Interviewer: The target is UPF0102 protein DK306_001561 from Chloroflexota bacterium: MSDPRQGLGRAGETVAAQYLQDAGYTVLERNRRSEGGEIDIVARDTSGAIVFVEVRTRRGPGGAVSALESVDAAKQERLLSGAAAYLADHVDPSGADLPARIDVIAVATNRRGGLAVARHVRNAVEA

The starting minibinder is: MSEAERRLVERVRRSRARRIILRVVRSRRGREEIVRRLIRRADESPALRPVVEAHLRPIREAL

Backbone model:
């Protein structure tokens, strides 16, 4: 039986991954670690862009607002580091443009008490 | 440098992936990790050497 405190983050990431799949994204990796950072979800959107996703999960009233608080500078640098590591590992032989962005998904309690995506902020961290 | 190589370098230079990489390599720690990963990628596939060099060129020129 998993520790409930650790399960909230995993549940939130699962909800975010399902949301992305329902929107037509392909989830490529989850919980990718690098020396400089970690990416919760790496996905490809319907246009072919690589999307690096930070998942913020909160319970309770006002959780959606709390989950959308800005990502601090240190976290932004870790997200950029993880994204760069992925992109360096995946350079393409043709040299084609590999469109990329970093998004935030806020997961919060819905009206039934379960977790749902409250907001998807595209391009939340700019390089 | 050949014309084909010049065109490849320009395509890489315009890529959004490169903007993220170039932001990270401003720090010594980020630069060391990214350069190592790029070199490893080229070692895995010699066909990638021109693409990897296009990524490495701006890093070396900035130093």
């Amino acid at each position: 039986m998993s520790d409930p405190r650790q399960g909230l983050g995993r549940a939130g990431e699962t909800v975010a991954a399902q949301y992305l799949q329902d929107a037509g994204y392909t989830v490529l990796e989850r919980n990718r670690r690098s020396e400089g950072g970690e990416i919760d979800i790496v996905a490809r959107d319907t246009s072919g862009a690589i999307v690096f996703v930070e998942v913020r999960t909160r319970r309770g009233p006002g959780g959606a607002v709390s989950a959308l608080e800005s990502v601090d500078a240190a976290k932004q640098e870790r997200l950029l580091s993880g994204a760069a590591a992925y992109l360096a590992d995946h350079v393409d032989p043709s040299g084609a443009d590999l469109p990329a962005r970093i998004d935030v998904i806020a997961v919060a309690t819905n009206r039934r008490g379960g977790l749902a995506v409250a907001r998807h902020v595209r391009n939340a961290v700019e390089a | 440098m050949s014309e084909a190589e010049r065109r490849l370098v320009e395509r890489v230079r315009r890529s959004r992936a490169r903007r993220i990489i170039l932001r990270v390599v401003r720090s010594r720690r980020g630069r060391e990790e990214i350069v190592r990963r790029l070199i490893r990628r080229a070692d895995e596939s010699p066909a990638l050497r021109p693409v990897v060099e296009a990524h490495l060129r701006p890093i070396r020129e900035a130093l």

Designer: Every structure and outcome here is a computed prediction, with no experimental confirmation.

Interviewer: The first variant carries S15E, V24T, E33N and V52G. Binder Val24 packs against target Leu80, Ser81 and Ala84, and binder Glu33 hydrogen-bonds to the target backbone at Glu35 and Gly36. Binder Ser15 and Val52 only graze the target. What is the expected effect?

Designer: Predicted binding falls sharply, with no reliable pose. Threonine may be too polar for that patch, and glycine may loosen helix 4.

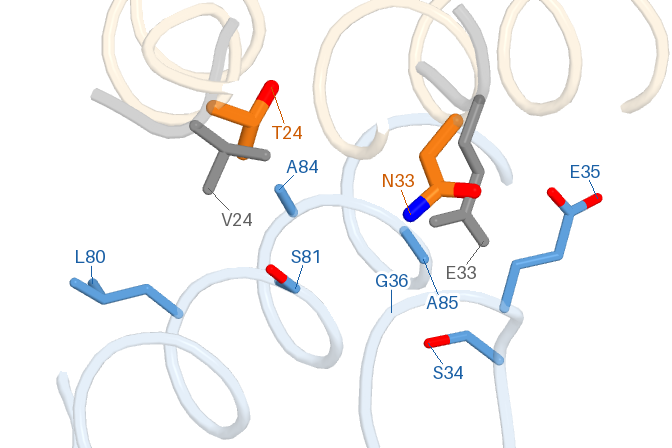
E33N and V24T overlaid on the earlier pose near target Glu35 and Leu80, with old side chains gray, new ones orange and target residues blue. Each close-up shows one of several predicted models, with close polar atoms joined by dashes; the description keeps to bonds found in a majority of the models.

Interviewer: Take R23F, R36A, R37W and L48M. Those binder arginines form salt bridges with target Glu77, Glu35 and Asp89, respectively, while binder Leu48 rests on target Val91, Asp92 and Pro93. What would you anticipate?

Designer: A large predicted decline, with the binder's placement uncertain. Stripping positive charge from opposite those acidic residues is a plausible cause.

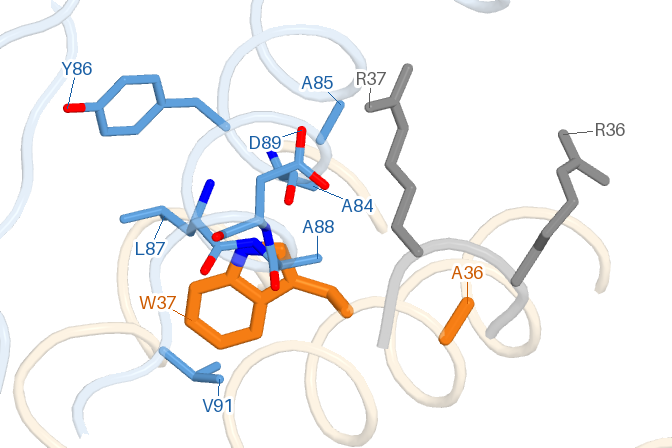
R37W and R36A overlaid on the earlier pose near target Ala85 and Asp89.

Interviewer: Do V24N and L48W improve recognition? They replace the binder's contacts with the target's Leu80 patch and Val91 loop.

Designer: No, predicted recognition is far worse, and no dependable complex emerges. Asparagine probably suits both the helix and the greasy patch poorly, though tryptophan's bulk could contribute.

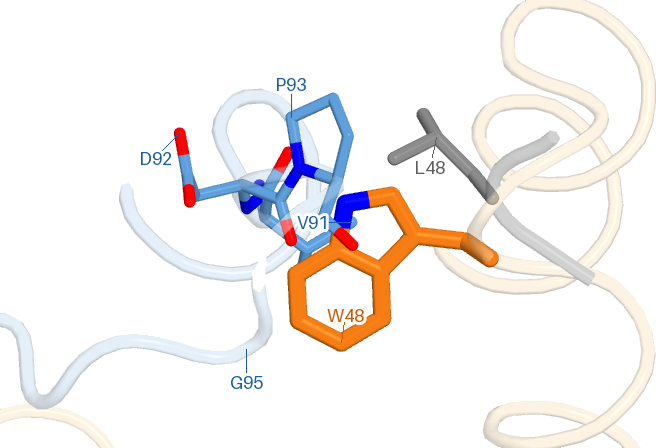
L48W overlaid on the earlier pose near target Val91 and Pro93.

Interviewer: What should V24H, E33R, R36Y and L38I do? Binder Val24 meets target Ala84, binder Glu33 and Arg36 meet target Glu35, and binder Leu38 lies on target Ala88.

Designer: They are expected to diminish binding greatly, leaving the pose unresolved. Histidine may crowd a spot that valine fits, but nothing isolates it.

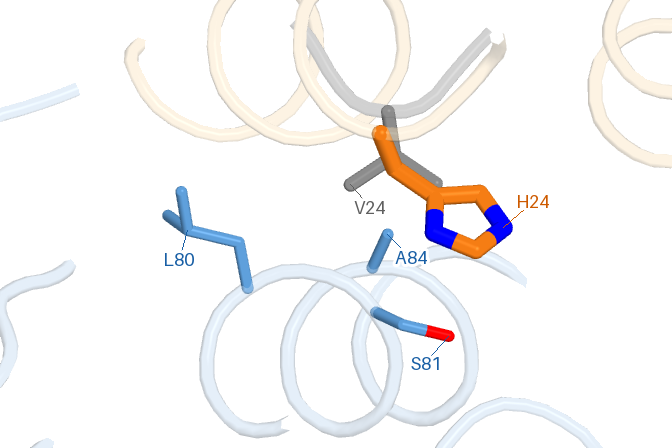
V24H beside target Leu80, Ser81 and Ala84.

Interviewer: Suppose you try E33F, R41N, L48I and V51H. Binder Glu33 bonds to the target's Glu35 loop, and binder Arg41 to the target backbone at Asp89 and Val91. Binder Arg41, Leu48 and Val51 all touch target Val91.

Designer: I anticipate a steep decline, and the modelled pose is untrustworthy. Phenylalanine cannot make side-chain hydrogen bonds, and asparagine may be too short to replace arginine's.

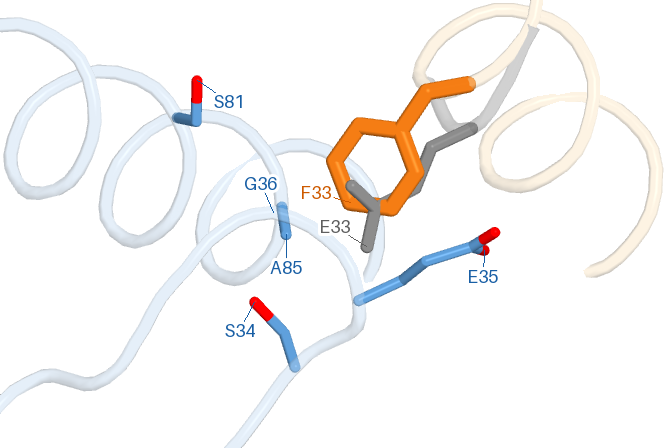
E33F beside target Ser34, Glu35 and Gly36.

Interviewer: Is recognition better with R16Y, R37A, L38K and R41K? In order, the original binder residues contact target Pro99, Asp89, Ala88 and Val91.

Designer: No, it is predicted to be much worse, without a credible pose. Helix 3 gives up a salt bridge and puts charge on a hydrophobic contact, either of which could hurt.

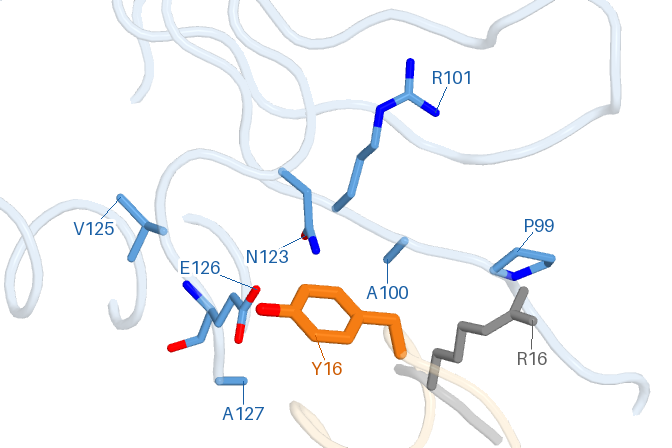
R16Y overlaid on the earlier pose near target Pro99 and Ala100.

Interviewer: What is expected of R41F alone? Binder Arg41 packs against target Val91 and hydrogen-bonds to the backbone there and at target Asp89.

Designer: Much weaker predicted binding, with no settled placement. Here the substitution is isolated. Arginine probably donates hydrogen bonds to exposed carbonyls where the target helix ends, which phenylalanine cannot do.

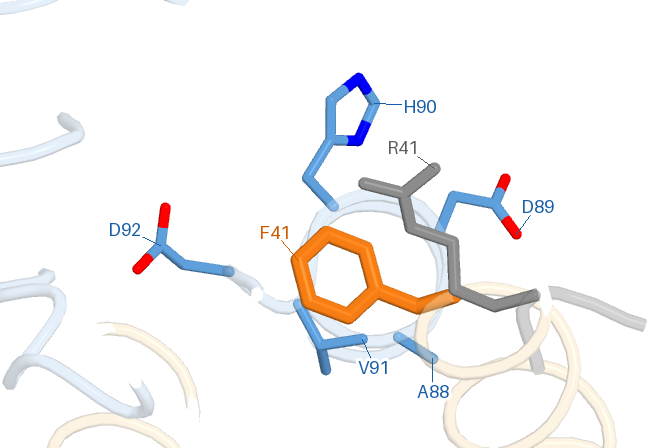
R41F overlaid on the earlier pose near target Asp89, His90 and Val91.

Interviewer: How would A17I with R40Q fare? Binder Ala17 sits against target Leu87, and binder Arg40 pairs with target Asp89.

Designer: I expect a decline. Binder Ile17 keeps target Leu87 and adds Leu98, but binder Gln40 makes no lasting contact. The lost salt bridge may outweigh the added packing, or isoleucine may fit awkwardly.

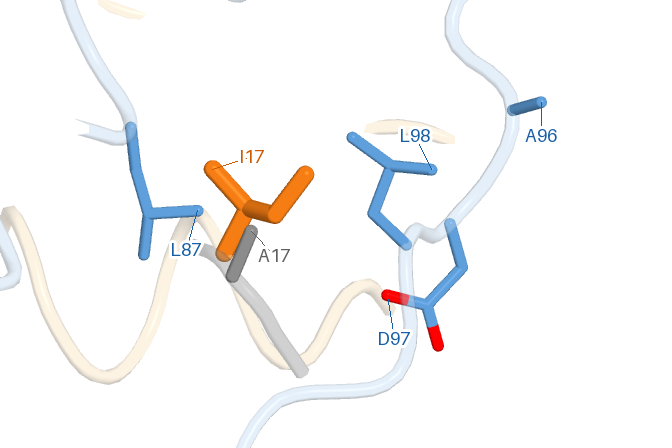
A17I beside target Leu87 and Leu98.

Interviewer: Do I20V, V24I, I34L and L38W improve recognition? These binder positions cover the target helix from Leu80 to Ala88, with binder Ile20 also reaching target Ala100 and Ala127.

Designer: No, predicted recognition worsens greatly, and the docking is uncertain. All the replacements are hydrophobic, suggesting that shape matters against this alanine-rich face.

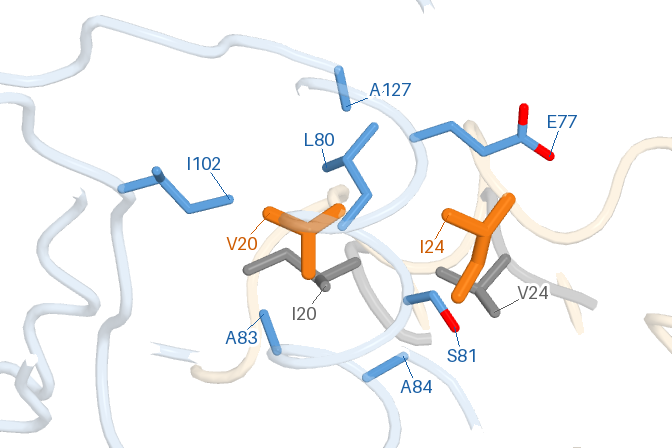
I20V and V24I beside target Leu80, Ala83 and Ala84.

Interviewer: What is the expected effect of S15A, I21M, R37H and L48Y? Binder Ser15 brushes target Asp97 and Leu98, while binder Ile21 packs on target Ala84 and Leu87. Binder Arg37 pairs with target Asp89, and binder Leu48 touches target Pro93.

Designer: Predicted binding drops heavily, with no convincing pose. Histidine, shorter and mostly neutral, probably cannot maintain the salt bridge, though the others may share the blame.

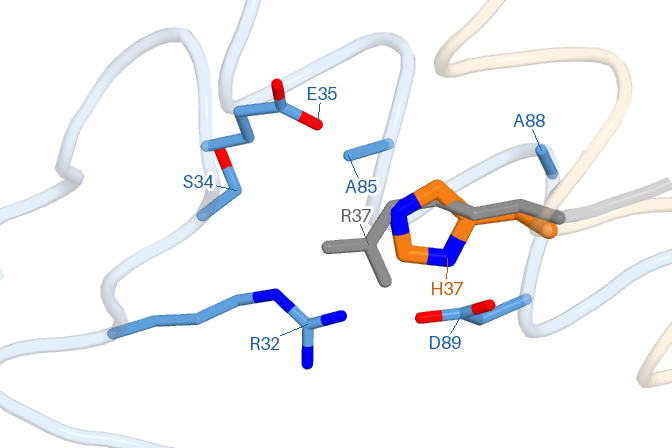
R37H beside target Arg32, Ala85 and Asp89.

Interviewer: What would you anticipate from L48P alone, replacing the binder leucine on target Val91, Asp92 and Pro93?

Designer: A predicted decline. Binder Pro48 loses steady contact, although binder Ser45 and Ala47 now engage that loop. Hydrogen bonds from binder Glu33 to target Gly36 and binder Arg41 to target Asp89 disappear, so proline may distort helix 4 and shift the fit.

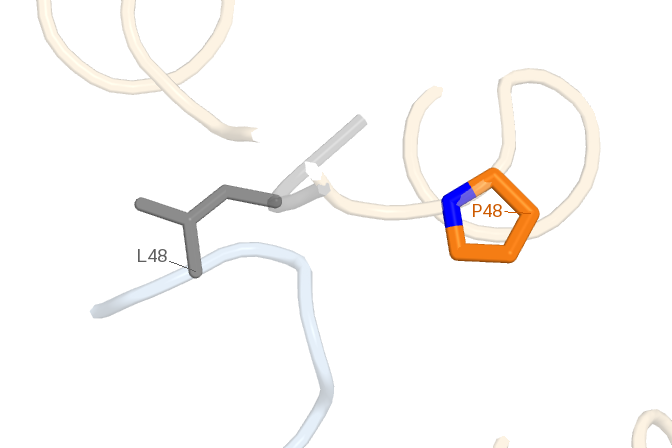
L48P with the old binder overlaid on the new pose and no target residue near enough to draw.

Interviewer: Does R11Y with A17L improve recognition? Binder Arg11 hydrogen-bonds to the backbone of target Ser94, and binder Ala17 touches target Leu87.

Designer: No, predicted recognition worsens. Binder Tyr11 trades that bond for packing on target Ala96 and Asp97, while binder Leu17 gains no new partner. Binder Arg23 loses its bridge to target Glu77, perhaps because added bulk displaces helix 2.

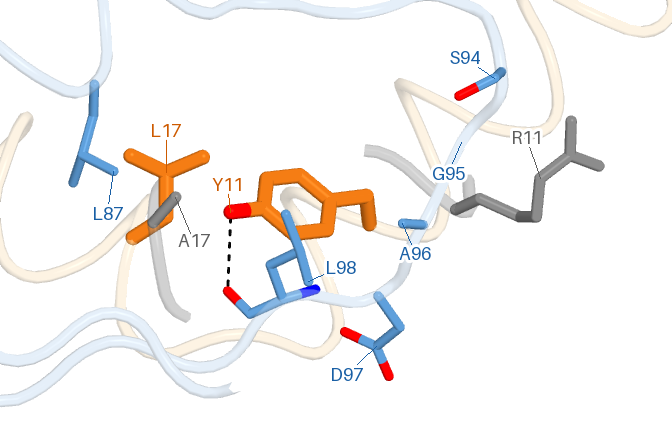
R11Y and A17L beside target Leu87, Ser94, Ala96 and Asp97.

Interviewer: And the expected effect of L48F, again replacing the binder leucine along the target's Val91 to Pro93 stretch?

Designer: Essentially none is predicted, so the running best stands. Binder Phe48 retains only target Pro93, and the bridge to target Glu77 goes. New contacts, including a hydrogen bond from binder Ser15 to target Asp97, may compensate.

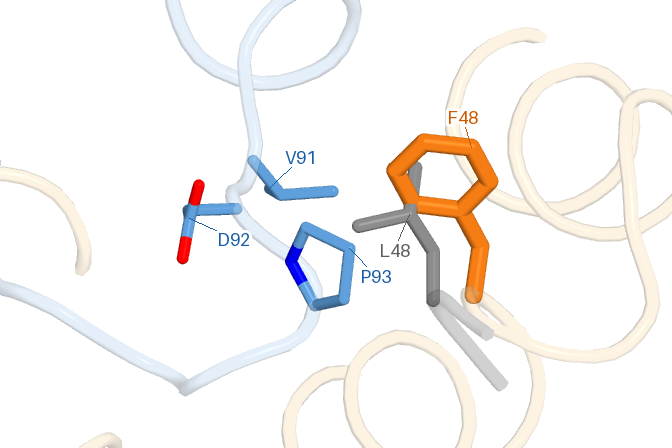
L48F beside target Val91, Asp92 and Pro93.

Interviewer: What if you try R11K, A17S, R36K and L48D? The original binder residues meet target Ser94, Leu87, Glu35 and the Pro93 loop, respectively.

Designer: I anticipate a decline. Binder Ser17 adds a hydrogen bond to target Leu98's backbone, but neither lysine holds a contact, and binder Asp48 only skims target Pro93. Charge alone apparently cannot replace arginine's reach and hydrogen bonding.

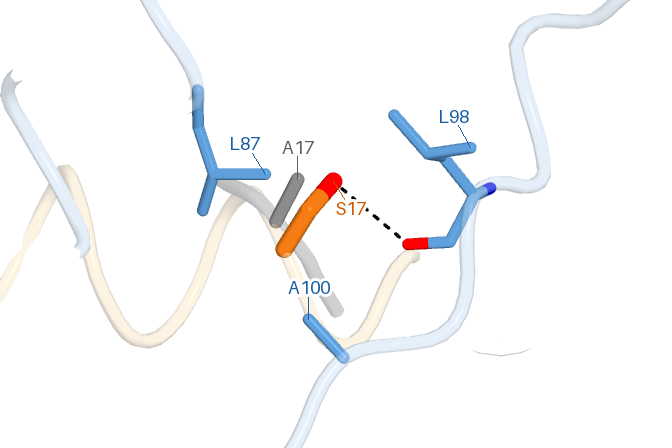
A17S beside target Leu87, Leu98 and Ala100.

Interviewer: Do R19E and E33K improve recognition? Binder Arg19 hardly reaches target Ala127. Binder Glu33 bonds to the target backbone but sits near the like-charged target Glu35.

Designer: No, predicted recognition is about the same. Binder Glu19 stays marginal, and binder Lys33 packs on target Glu35 without the backbone bonds. Relieved repulsion and new contacts around target Asp97 may offset that loss.

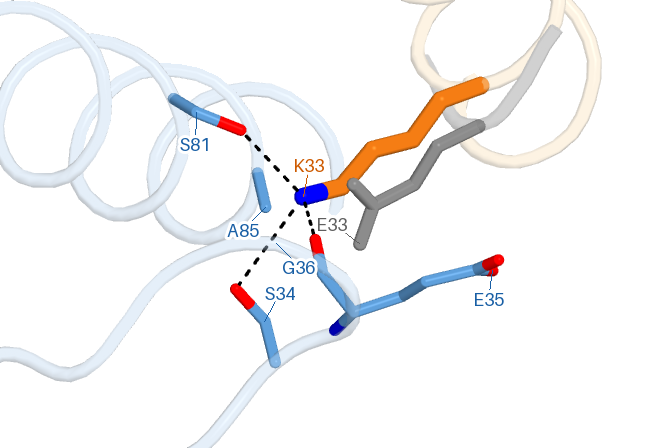
E33K beside target Glu35 and Gly36.

Interviewer: What is expected from R16D with L48A? Binder Arg16 lies on target Pro99, and binder Leu48 on target Val91, Asp92 and Pro93.

Designer: They are expected to enhance binding greatly, and this becomes the running best. Binder Asp16 just brushes target Ala100. Binder Ala48 and Ala47 pack on target Pro93, and binder Val52 on target Val91. Binder Arg41 now packs against target Asp89 instead of bonding to its backbone. Smaller side chains may let the binder settle closer, but neither substitution can be credited separately.

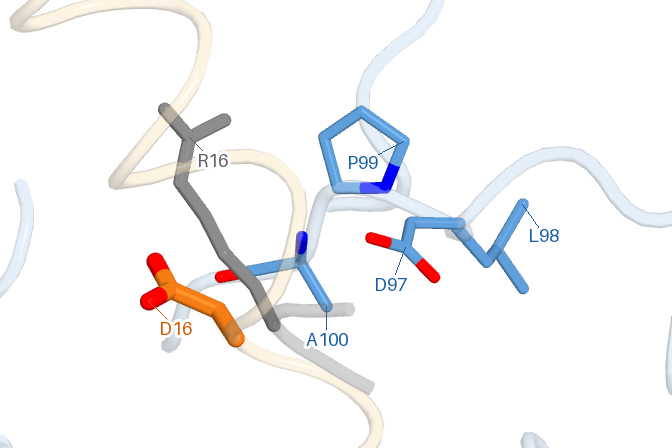
R16D beside target Asp97, Pro99 and Ala100.

Interviewer: On that design, how would R23S and E33R fare? Binder Arg23 pairs with target Glu77 and touches target Leu80 and Ala127, while binder Glu33 bonds to the target's Glu35 loop.

Designer: A decline is predicted. Binder Ser23 keeps only target Ala127, and binder Arg33 touches target Glu35 without a salt bridge or backbone bonds. Those combined losses probably explain it.

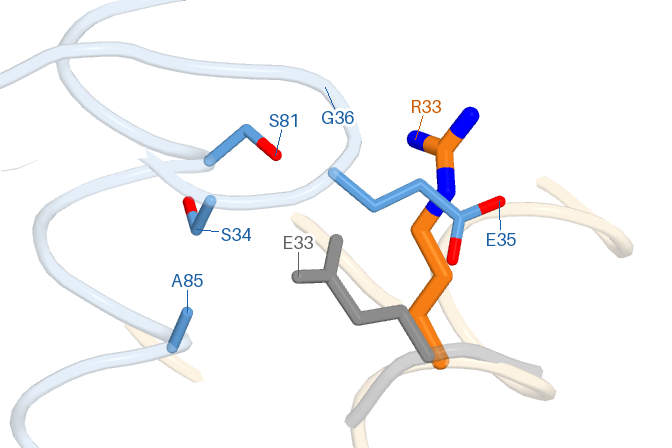
E33R beside target Glu35 and Gly36.

Interviewer: Does V51A improve recognition? In the running best, binder Val51 packs against target Val91, Pro93 and Gly95.

Designer: Yes, predicted recognition improves, and V51A is carried forward. Binder Ala51 only grazes the loop, while binder Asp16 picks up target Asp97. The contacts don't clearly explain the gain, though alanine may ease crowding or stabilize the helix.

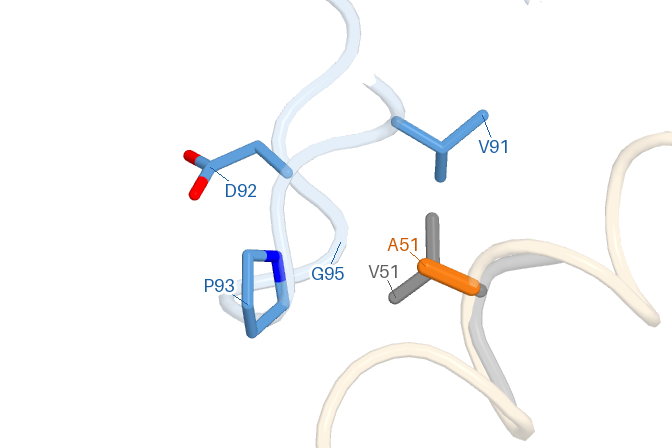
V51A beside target Val91, Pro93 and Gly95.

Interviewer: What is the expected effect of S15T, R18A, R29P and P58L? The backbones of binder Ser15 and Arg18 bond to target Ala100 and Asp97, respectively. Binder Arg29 and Pro58 have no stable target contact.

Designer: Predicted binding improves, and the running best takes all of them. Binder Thr15 packs on target Asp97, and binder Arg11 regains its bond to target Ser94. The other new residues make no steady contact. Removing proline from within helix 4 might steady the fold, but the contacts leave the cause open.

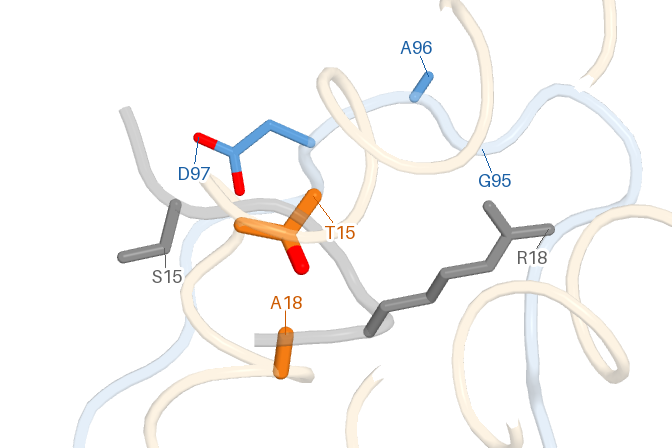
S15T and R18A near target Ala96 and Asp97, with the old binder overlaid on the new pose.

Interviewer: Which design is best overall?

Designer: That one, with S15T, R16D, R18A, R29P, L48A, V51A and P58L. It has a confidently modelled interface and is predicted to bind far better than the start: MSEAERRLVERVRRTDAARIILRVVRSRPGREEIVRRLIRRADESPAARPAVEAHLRLIREAL

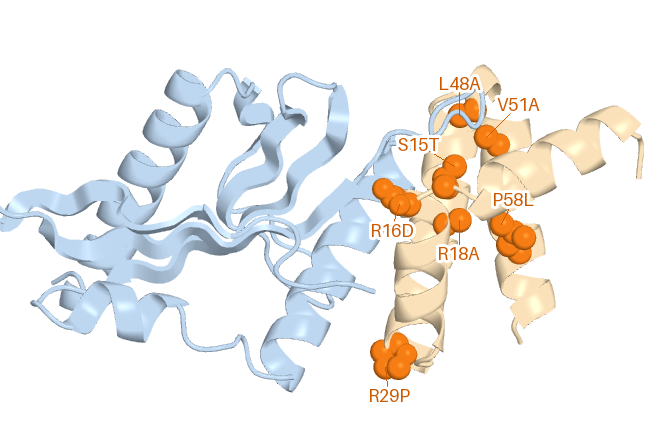
The final complex, with the target pale blue, the binder pale orange and changed side chains as orange spheres.

Interviewer: What does this target want from a binder?

Designer: The predictions favor a closely fitted hydrophobic center, with binder Ala17, Ile20, Ile21, Val24, Ile34 and Leu38 covering the target helix from Leu80 to Ala88. Around it, they favor binder arginines at 23, 36 and 37 facing target Glu77, Glu35 and Asp89, and at 11 and 41 bonding to the backbone of target Ser94 and Val91. Binder Glu33 also retains its backbone bonds. Of these positions, only 41 is tested alone.

They also favor small side chains near the target's Val91 to Ala100 stretch: alanine at binder 51, and the pairing of Asp16 with Ala48. They argue against phenylalanine at binder 41, proline at 48 and, less certainly, polar or bulkier residues in the center or lysine in place of the contacting arginines.